# Fitting a nanobody to a cupredoxin-like domain

An aspartate sits in a surface loop, just ahead of a run of valine, histidine, proline and phenylalanine, placing a negative charge beside largely nonpolar side chains. This loop is part of the site studied here, on an EfeO-type cupredoxin-like domain-containing protein from Euryarchaeota. The binder is a nanobody (VHH). All structures are computed, and every effect on binding comes from a calculated rating of the interface rather than an experiment.

Target sequence: MTPDTAAAQAARSVTINIVAVDMAFDTDTITVPAGAEVTINLDNQDDSVPHNVSFYTDSSAARAIFIGDLITGPDKVTQTFTAPAEPGTYFFQCDVHPFMSGAFIVE

Starting nanobody: QVQLQESGGGLVQAGGSLRLSCAASGSISPSDPITWYRQAPGKQREWVATMIKFYKKLYASSVEGRFTLSRDNAKNTVYLQMNSLKPEDTAVYYCNLVSKKEQYWGQGTQVTVSS

Numbering runs sequentially along each chain, without an antibody scheme. In the starting model, the nanobody's binding loops, CDR1 to CDR3, meet the target's Asp95 to Phe99 loop, and CDR2 also reaches target Ser60 to Ala62. Framework residues Tyr37 and Trp47 rest on target Pro50. Every mutation is in the nanobody, and each mutant is built on and compared with the baseline, the best design so far.

## Mutant 1: positions 33 and 99

Proline 33 to serine, with serine 99 to threonine, is expected to reduce affinity sharply. In the baseline, CDR1's Pro33 lies against target Val96 and Pro98, while Ser99 in CDR3 has no stable partner. The mutant cannot be placed reliably on the target, so its contacts are unknown. Serine is more flexible than proline and threonine adds a branch, but neither can be singled out as the cause.

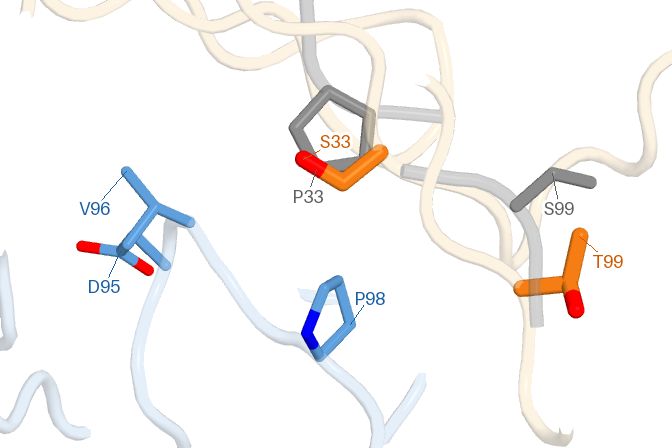
Proline 33 to serine and serine 99 to threonine near target Asp95, Val96 and Pro98, with old side chains gray, new ones orange and target residues blue. In every panel, a dashed line is a polar contact in that particular model; the text goes by what most predictions agree on, which may be fewer bonds.

## Mutant 2: positions 53 and 54

Lysine 53 to glutamine and phenylalanine 54 to isoleucine together score far below the baseline. Both are in CDR2, where Lys53 hydrogen-bonds to the backbone of target Ser60 and Phe54 makes no lasting contact. No dependable binding arrangement emerges. Glutamine can donate hydrogen bonds, but may lack the reach or charge needed here.

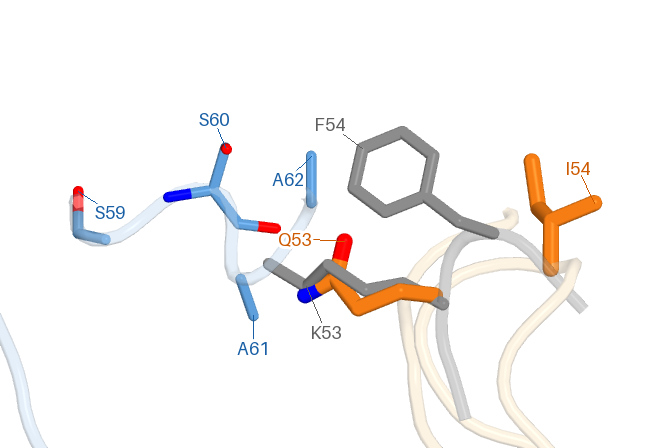
Lysine 53 to glutamine and phenylalanine 54 to isoleucine beside target Ser59 to Ala62.

## Mutant 3: positions 52 and 54

Changing isoleucine 52 to tyrosine and phenylalanine 54 to histidine brings a large predicted loss. Ile52, also in CDR2, sits against target Asp95. The mutant's placement is uncertain, and one possible reason is that a broad aromatic ring does not fit where a compact aliphatic group did.

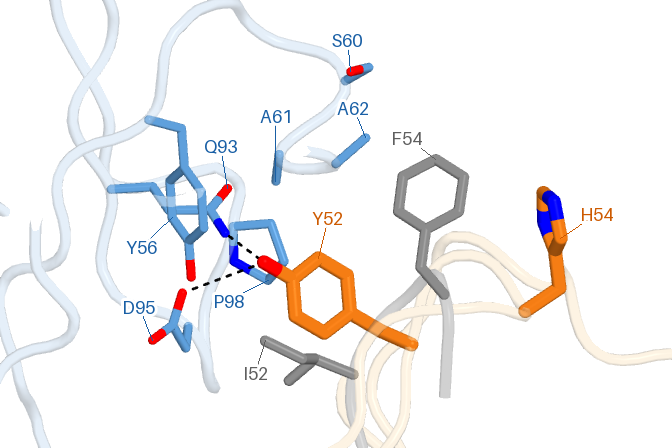
Isoleucine 52 to tyrosine and phenylalanine 54 to histidine, with target Tyr56, Ser60, Ala62, Gln93 and Asp95.

## Mutant 4: positions 33 and 54

With proline 33 to valine and phenylalanine 54 to tryptophan, the design scores far below the baseline. Valine could in principle replace proline's nonpolar contact with target Val96 and Pro98, yet no trustworthy complex results. Valine's branching or tryptophan's bulk might disturb the loops; the contacts cannot tell us which.

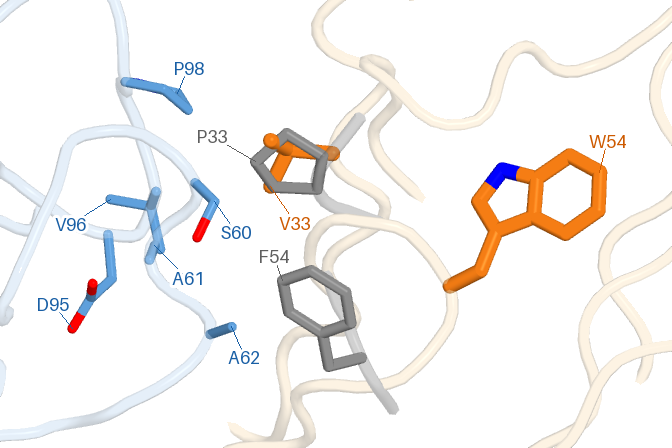
Proline 33 to valine and phenylalanine 54 to tryptophan, with target Ser60 to Ala62, Asp95, Val96 and Pro98.

## Mutant 5: positions 33 and 58

Proline 33 to glycine plus leucine 58 to arginine is expected to reduce affinity greatly. Glycine removes the ring that meets target Val96 and Pro98. Leu58, in CDR2, leans on target Asp95, so arginine might seem a natural charge partner. The model finds no convincing fit, however: a nearby opposite charge does not guarantee a usable salt bridge.

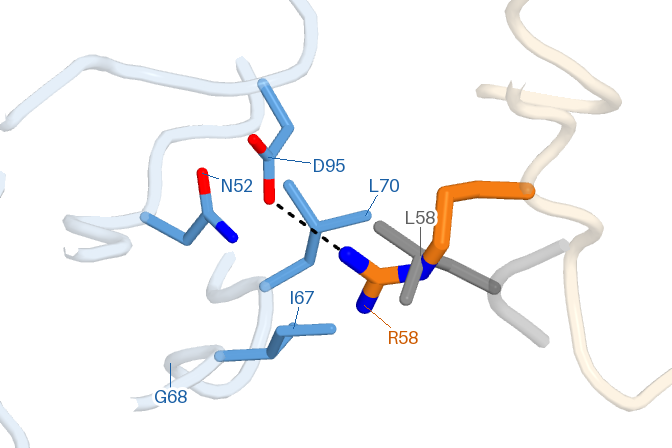
Leucine 58 to arginine among target Asn52, Ile67, Leu70 and Asp95.

## Mutant 6: positions 53 and 101

A large predicted loss follows lysine 53 to alanine and lysine 101 to serine. Lys53 bonds to the target's Ser60 backbone, while Lys101 in CDR3 lies on target Phe99. Lysine offers both a charged tip and a hydrocarbon stem. The short replacements probably cannot reach either partner, though the mutant's position is too uncertain to check.

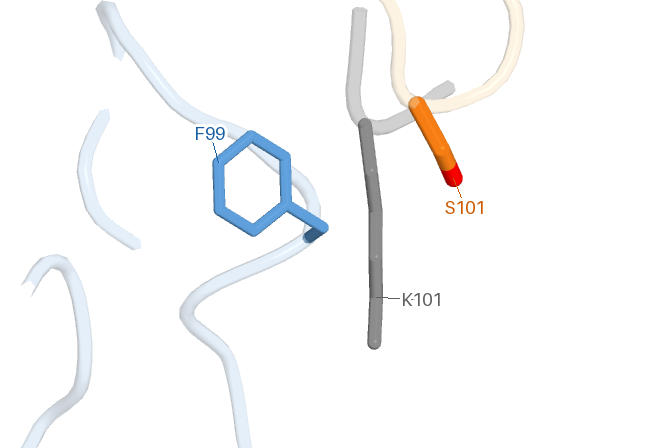
Lysine 101 to serine beside target Phe99, with the mutant overlaid on the baseline's pose.

## Mutant 7: positions 52 and 54

Isoleucine 52 to histidine, paired with phenylalanine 54 to leucine, scores far below the baseline. Histidine could hydrogen-bond with target Asp95, which Ile52 touches, but the complex is left unresolved. Together with mutant 3, this suggests that rings suit position 52 poorly, although both mutants also alter position 54.

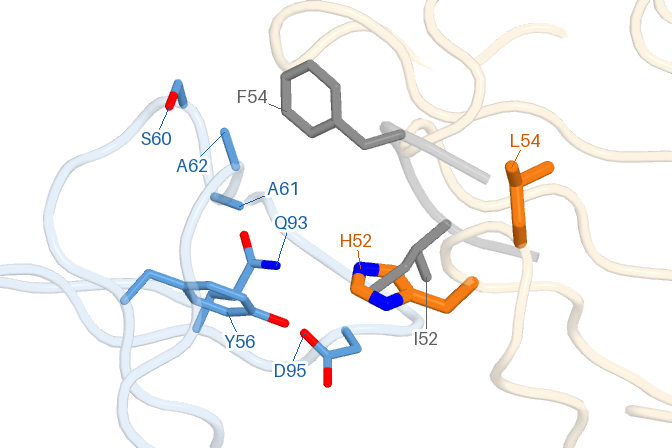
Isoleucine 52 to histidine and phenylalanine 54 to leucine, with target Tyr56, Ser60, Ala62, Gln93 and Asp95.

## Mutant 8: positions 54 and 56

Phenylalanine 54 to tyrosine, with lysine 56 to arginine, is expected to enhance affinity. In CDR2, Lys56 hydrogen-bonds to the backbone of target Ala61 and Ala62. Arginine keeps the Ala62 bond and also packs against the target's Tyr56 and Ile67, while the new Tyr54 grazes target Ser60 and Ala62.

Arginine's flat guanidinium group can donate hydrogen bonds while lying against neighboring side chains, which plausibly suits this mixed surface. Tyrosine may contribute too. Both mutations are carried into the new baseline.

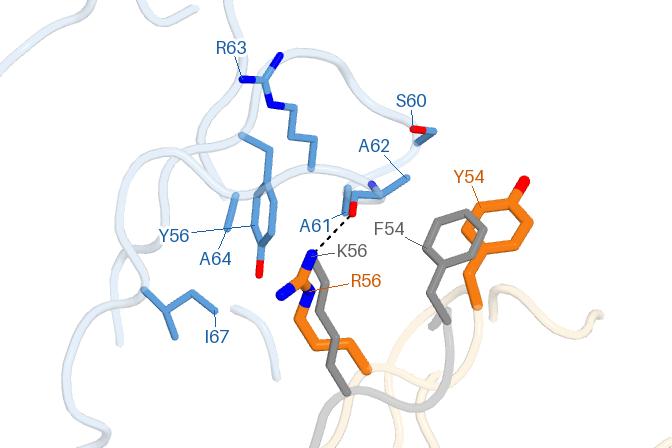
Lysine 56 to arginine and phenylalanine 54 to tyrosine, with target Tyr56, Ser60 to Ala64 and Ile67.

## Mutant 9: positions 31 and 58

Serine 31 to threonine and leucine 58 to tyrosine give a large predicted loss. Ser31 in CDR1 has no regular target contact, whereas Leu58 rests on target Asp95. Without a credible model of the complex, we can only suspect that tyrosine's rigid ring is a poor substitute for leucine's shape.

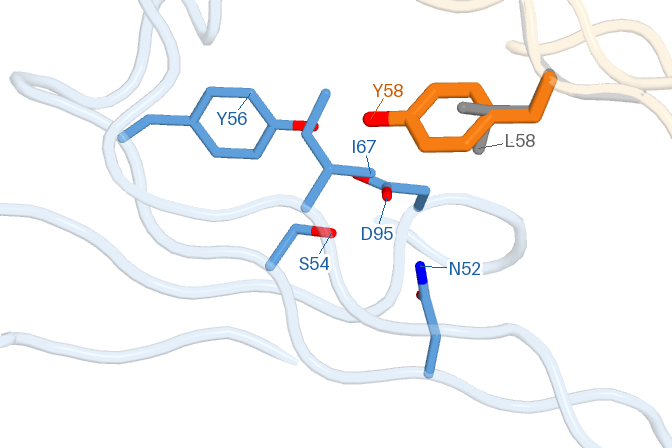
Leucine 58 to tyrosine near target Asn52, Tyr56, Ile67 and Asp95, with the mutant overlaid on the baseline's pose.

## Mutant 10: positions 99 and 103

Serine 99 to threonine, combined with glutamine 103 to glutamate, scores below the baseline. In CDR3, Thr99 picks up a faint contact with target Phe99. Gln103 brushes target Met23 and His97, and glutamate retains only the His97 contact. An unpaired negative charge might be costly here, but such marginal contacts do not clearly explain the result.

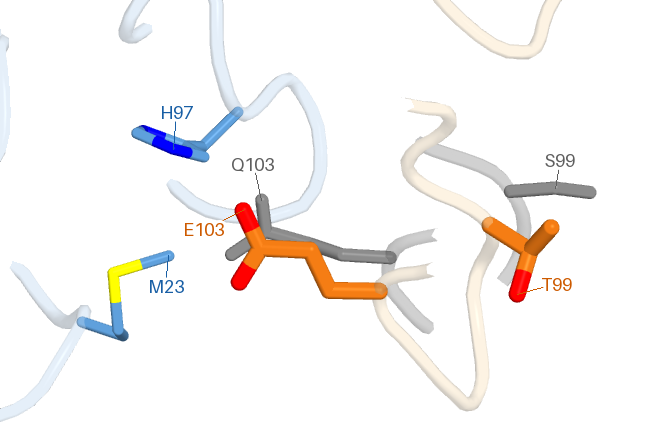
Glutamine 103 to glutamate and serine 99 to threonine near target Met23 and His97.

## Mutant 11: positions 33 and 56

Affinity is expected to fall steeply with proline 33 to leucine and arginine 56 to tyrosine. In this baseline, Pro33 packs on target Pro98, and Arg56 links the target's Ala62 backbone with its Tyr56 and Ile67. The mutant has no well-defined position. Leucine may crowd CDR1, and tyrosine may be unable to reproduce arginine's backbone bond.

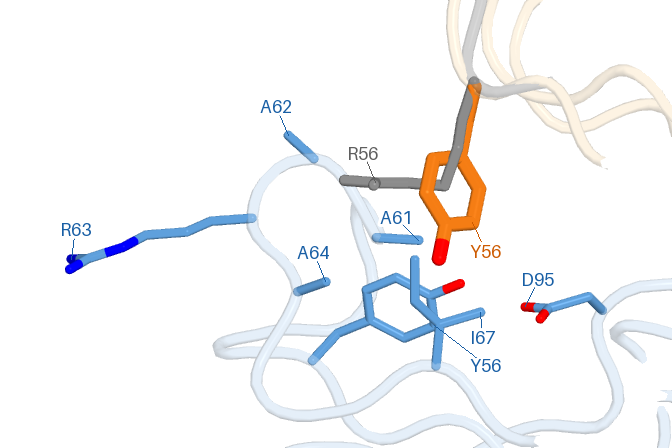
Arginine 56 to tyrosine near target Tyr56, Ala62, Ile67 and Asp95, with the mutant overlaid on the baseline's pose.

## Mutant 12: positions 50 and 56

The pair threonine 50 to arginine and arginine 56 to serine scores far below the baseline. Thr50 in CDR2 only skims target Asp95 and Val96, and arginine would need much more room there. Serine at 56 is probably too short to span target Ala62 and Ile67. Either could explain why the prediction settles on no reliable complex.

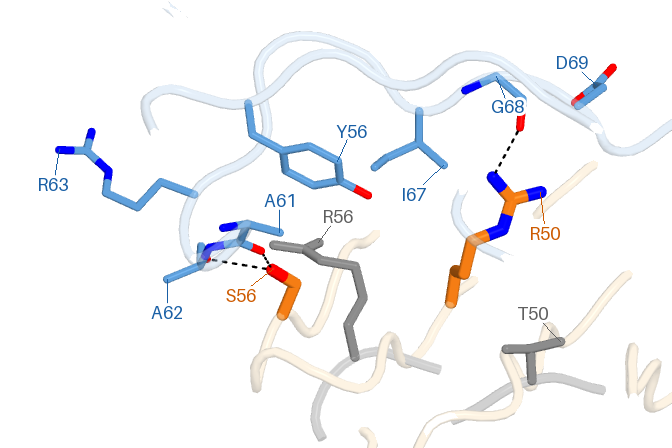
Arginine 56 to serine and threonine 50 to arginine, with target Tyr56, Ala61 to Arg63 and Ile67 to Asp69.

## Mutant 13: positions 35 and 54

Threonine 35 to glycine with tyrosine 54 to leucine yields a predicted loss. Glycine gives up the light touch that CDR1's Thr35 has on target Val96. Leu54 packs on target Ala62 more closely than tyrosine does, but the nanobody's unchanged Arg56 loses its bond to that residue's backbone. The added packing may come at a neighbor's expense.

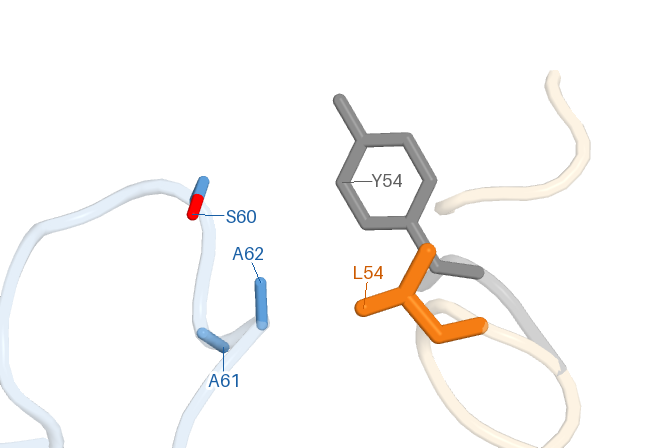
Tyrosine 54 to leucine beside target Ser60, Ala61 and Ala62.

## Mutant 14: positions 54 and 58

Tyrosine 54 to isoleucine and leucine 58 to valine are expected to reduce affinity substantially. Ile54 has no steady contact, and the shorter Val58 leaves target Asp95 and just reaches target Leu70. Nanobody Arg56 trades its bond to target Ala62 for a salt bridge with Asp95, while framework Arg45 gains a backbone hydrogen bond with target Ser48. These new polar contacts apparently do not repay what is lost.

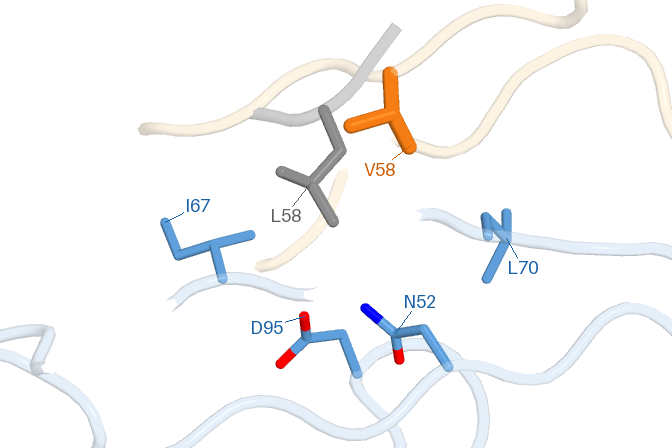
Leucine 58 to valine among target Asn52, Ile67, Leu70 and Asp95.

## Mutant 15: positions 58 and 98

Leucine 58 to valine, this time with valine 98 to threonine, produces a large predicted loss. Besides shortening the side chain against target Asp95, this puts a hydroxyl where CDR3's Val98 meets target Phe99. Threonine resembles valine in shape but costs more to bury. That is a possible contribution only, since the mutant cannot be positioned with confidence.

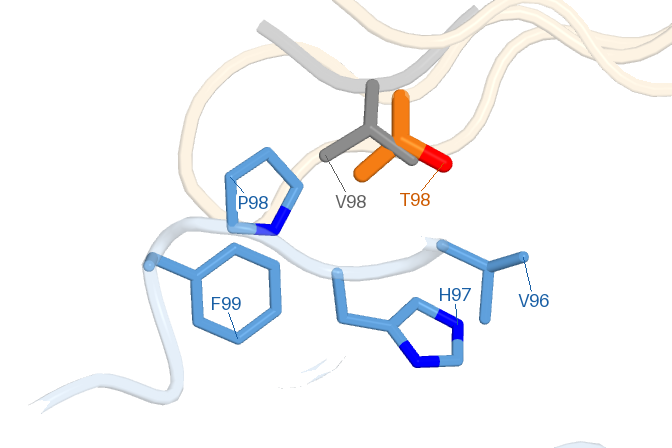
Valine 98 to threonine beside target Val96 to Phe99.

## Mutant 16: positions 33 and 52

Proline 33 to serine, with isoleucine 52 to valine, scores far above the baseline. Ser33 keeps the contact with target Pro98 and adds a hydrogen bond to the backbone of target Asp95, a bond proline cannot donate. Val52 still packs on Asp95. Elsewhere, nanobody Lys53 gains a hydrogen bond to target Gln93 and packing on Pro98, and nanobody Val98 gains contact with target His97.

The smaller side chains may let the surfaces settle closer. Yet Ser33 also appears in mutant 1, with a different partner mutation and the original CDR2, so its value seems to depend on context. Both mutations join the baseline.

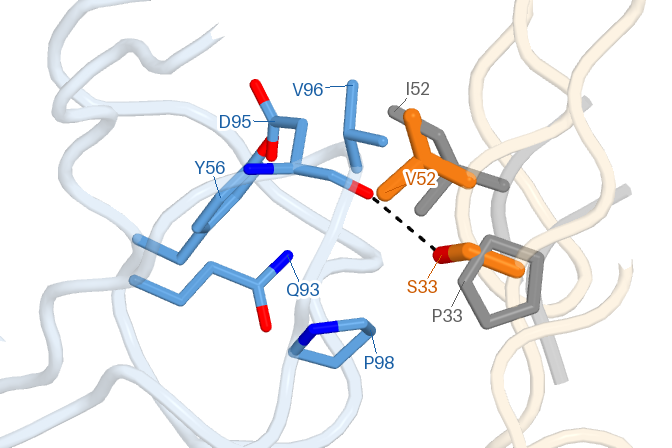
Proline 33 to serine and isoleucine 52 to valine, with target Tyr56, Gln93, Asp95, Val96 and Pro98.

## Mutant 17: positions 53 and 58

For lysine 53 to tyrosine and leucine 58 to valine, the predicted loss is large. Lys53 now bonds to target Gln93 and the Ser59 backbone while lying on Pro98, and Leu58 touches target Ile67 and Asp95. The mutant has no reliable placement. A stiff ring probably cannot follow lysine's path, and valine may again fall short.

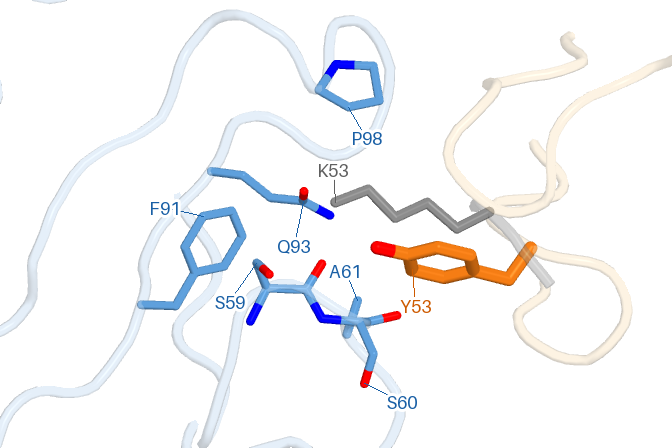
Lysine 53 to tyrosine near target Ser59, Phe91, Gln93 and Pro98, with the mutant overlaid on the baseline's pose.

## Mutant 18: positions 100 and 101

Lysine 100 to tyrosine plus lysine 101 to glycine scores far below the baseline. In CDR3, Tyr100 loses lysine's glancing contact with target Phe99, and Gly101 only brushes Phe99 and Met23 where Lys101 packed on Phe99.

Distant contacts change too. Nanobody Ser33 leaves target Asp95 and Pro98 to bond with the Val96 backbone, Val52 moves from Asp95 to Pro98, and Arg45 meets target Ser48. Losing the hold on Phe99 may let the whole nanobody shift.

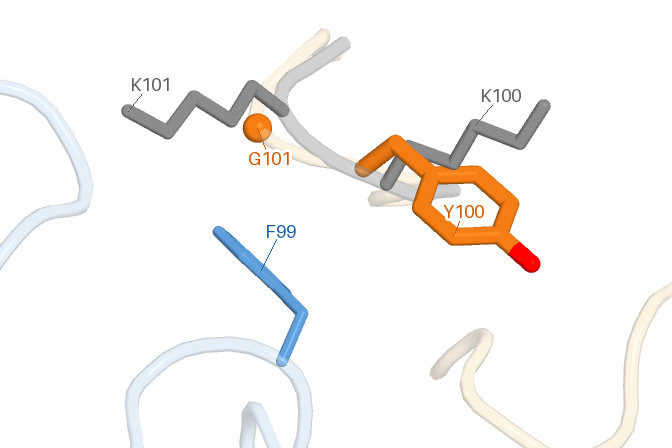
Lysine 101 to glycine and lysine 100 to tyrosine near target Phe99, with the baseline nanobody overlaid on the mutant's pose.

## What this target wants from a binder

The best design is mutant 16, which carries Ser33, Val52, Tyr54 and Arg56. It scores far above the starting nanobody, with a confidently predicted interface.

Final nanobody: QVQLQESGGGLVQAGGSLRLSCAASGSISPSDSITWYRQAPGKQREWVATMVKYYRKLYASSVEGRFTLSRDNAKNTVYLQMNSLKPEDTAVYYCNLVSKKEQYWGQGTQVTVSS

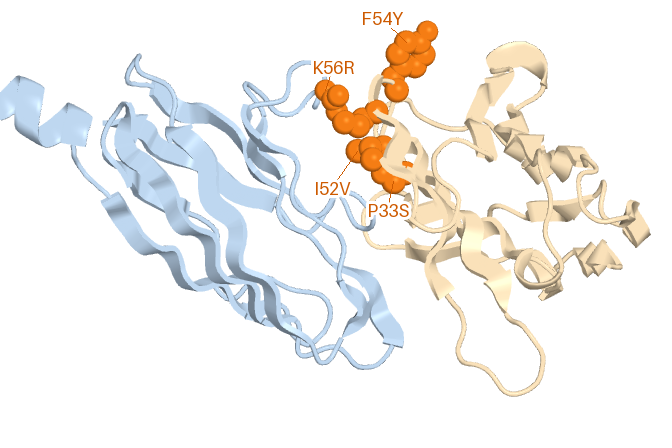
The final complex, with the target pale blue, the nanobody pale orange and side chains that differ from the start as orange spheres.

Because every mutant changes two residues, preferences at single positions remain inferences. Around target Asp95, the predictions favor a close fit: a small hydrogen-bond donor at nanobody position 33 together with valine at 52, and leucine at 58, which also reaches target Ile67. Thr50 packs on neighboring target Val96.

Long, positive side chains are favored in CDR2, with Lys53 bonding to target Gln93 and the Ser59 backbone, and Arg56 bonding to the Ala62 backbone while packing on Ile67. Tyrosine is the preferred residue tried at 54, though it is the unchanged Tyr55 that covers target Ser60 and Ala62 in the final model.

The target's His97 to Phe99 stretch takes nonpolar packing from nanobody Val98, with Lys101 also lying on Phe99. Framework Tyr37 and Trp47, never varied here, cover target Pro50, and Trp47 also meets Leu70.

The predictions argue against rings at 52, replacing Lys53 or Leu58, tyrosine or serine at 56, and shortening Lys101. They also disfavor the attempts to put arginine beside target Asp95, where shape and backbone hydrogen bonds appear to matter more than charge pairing.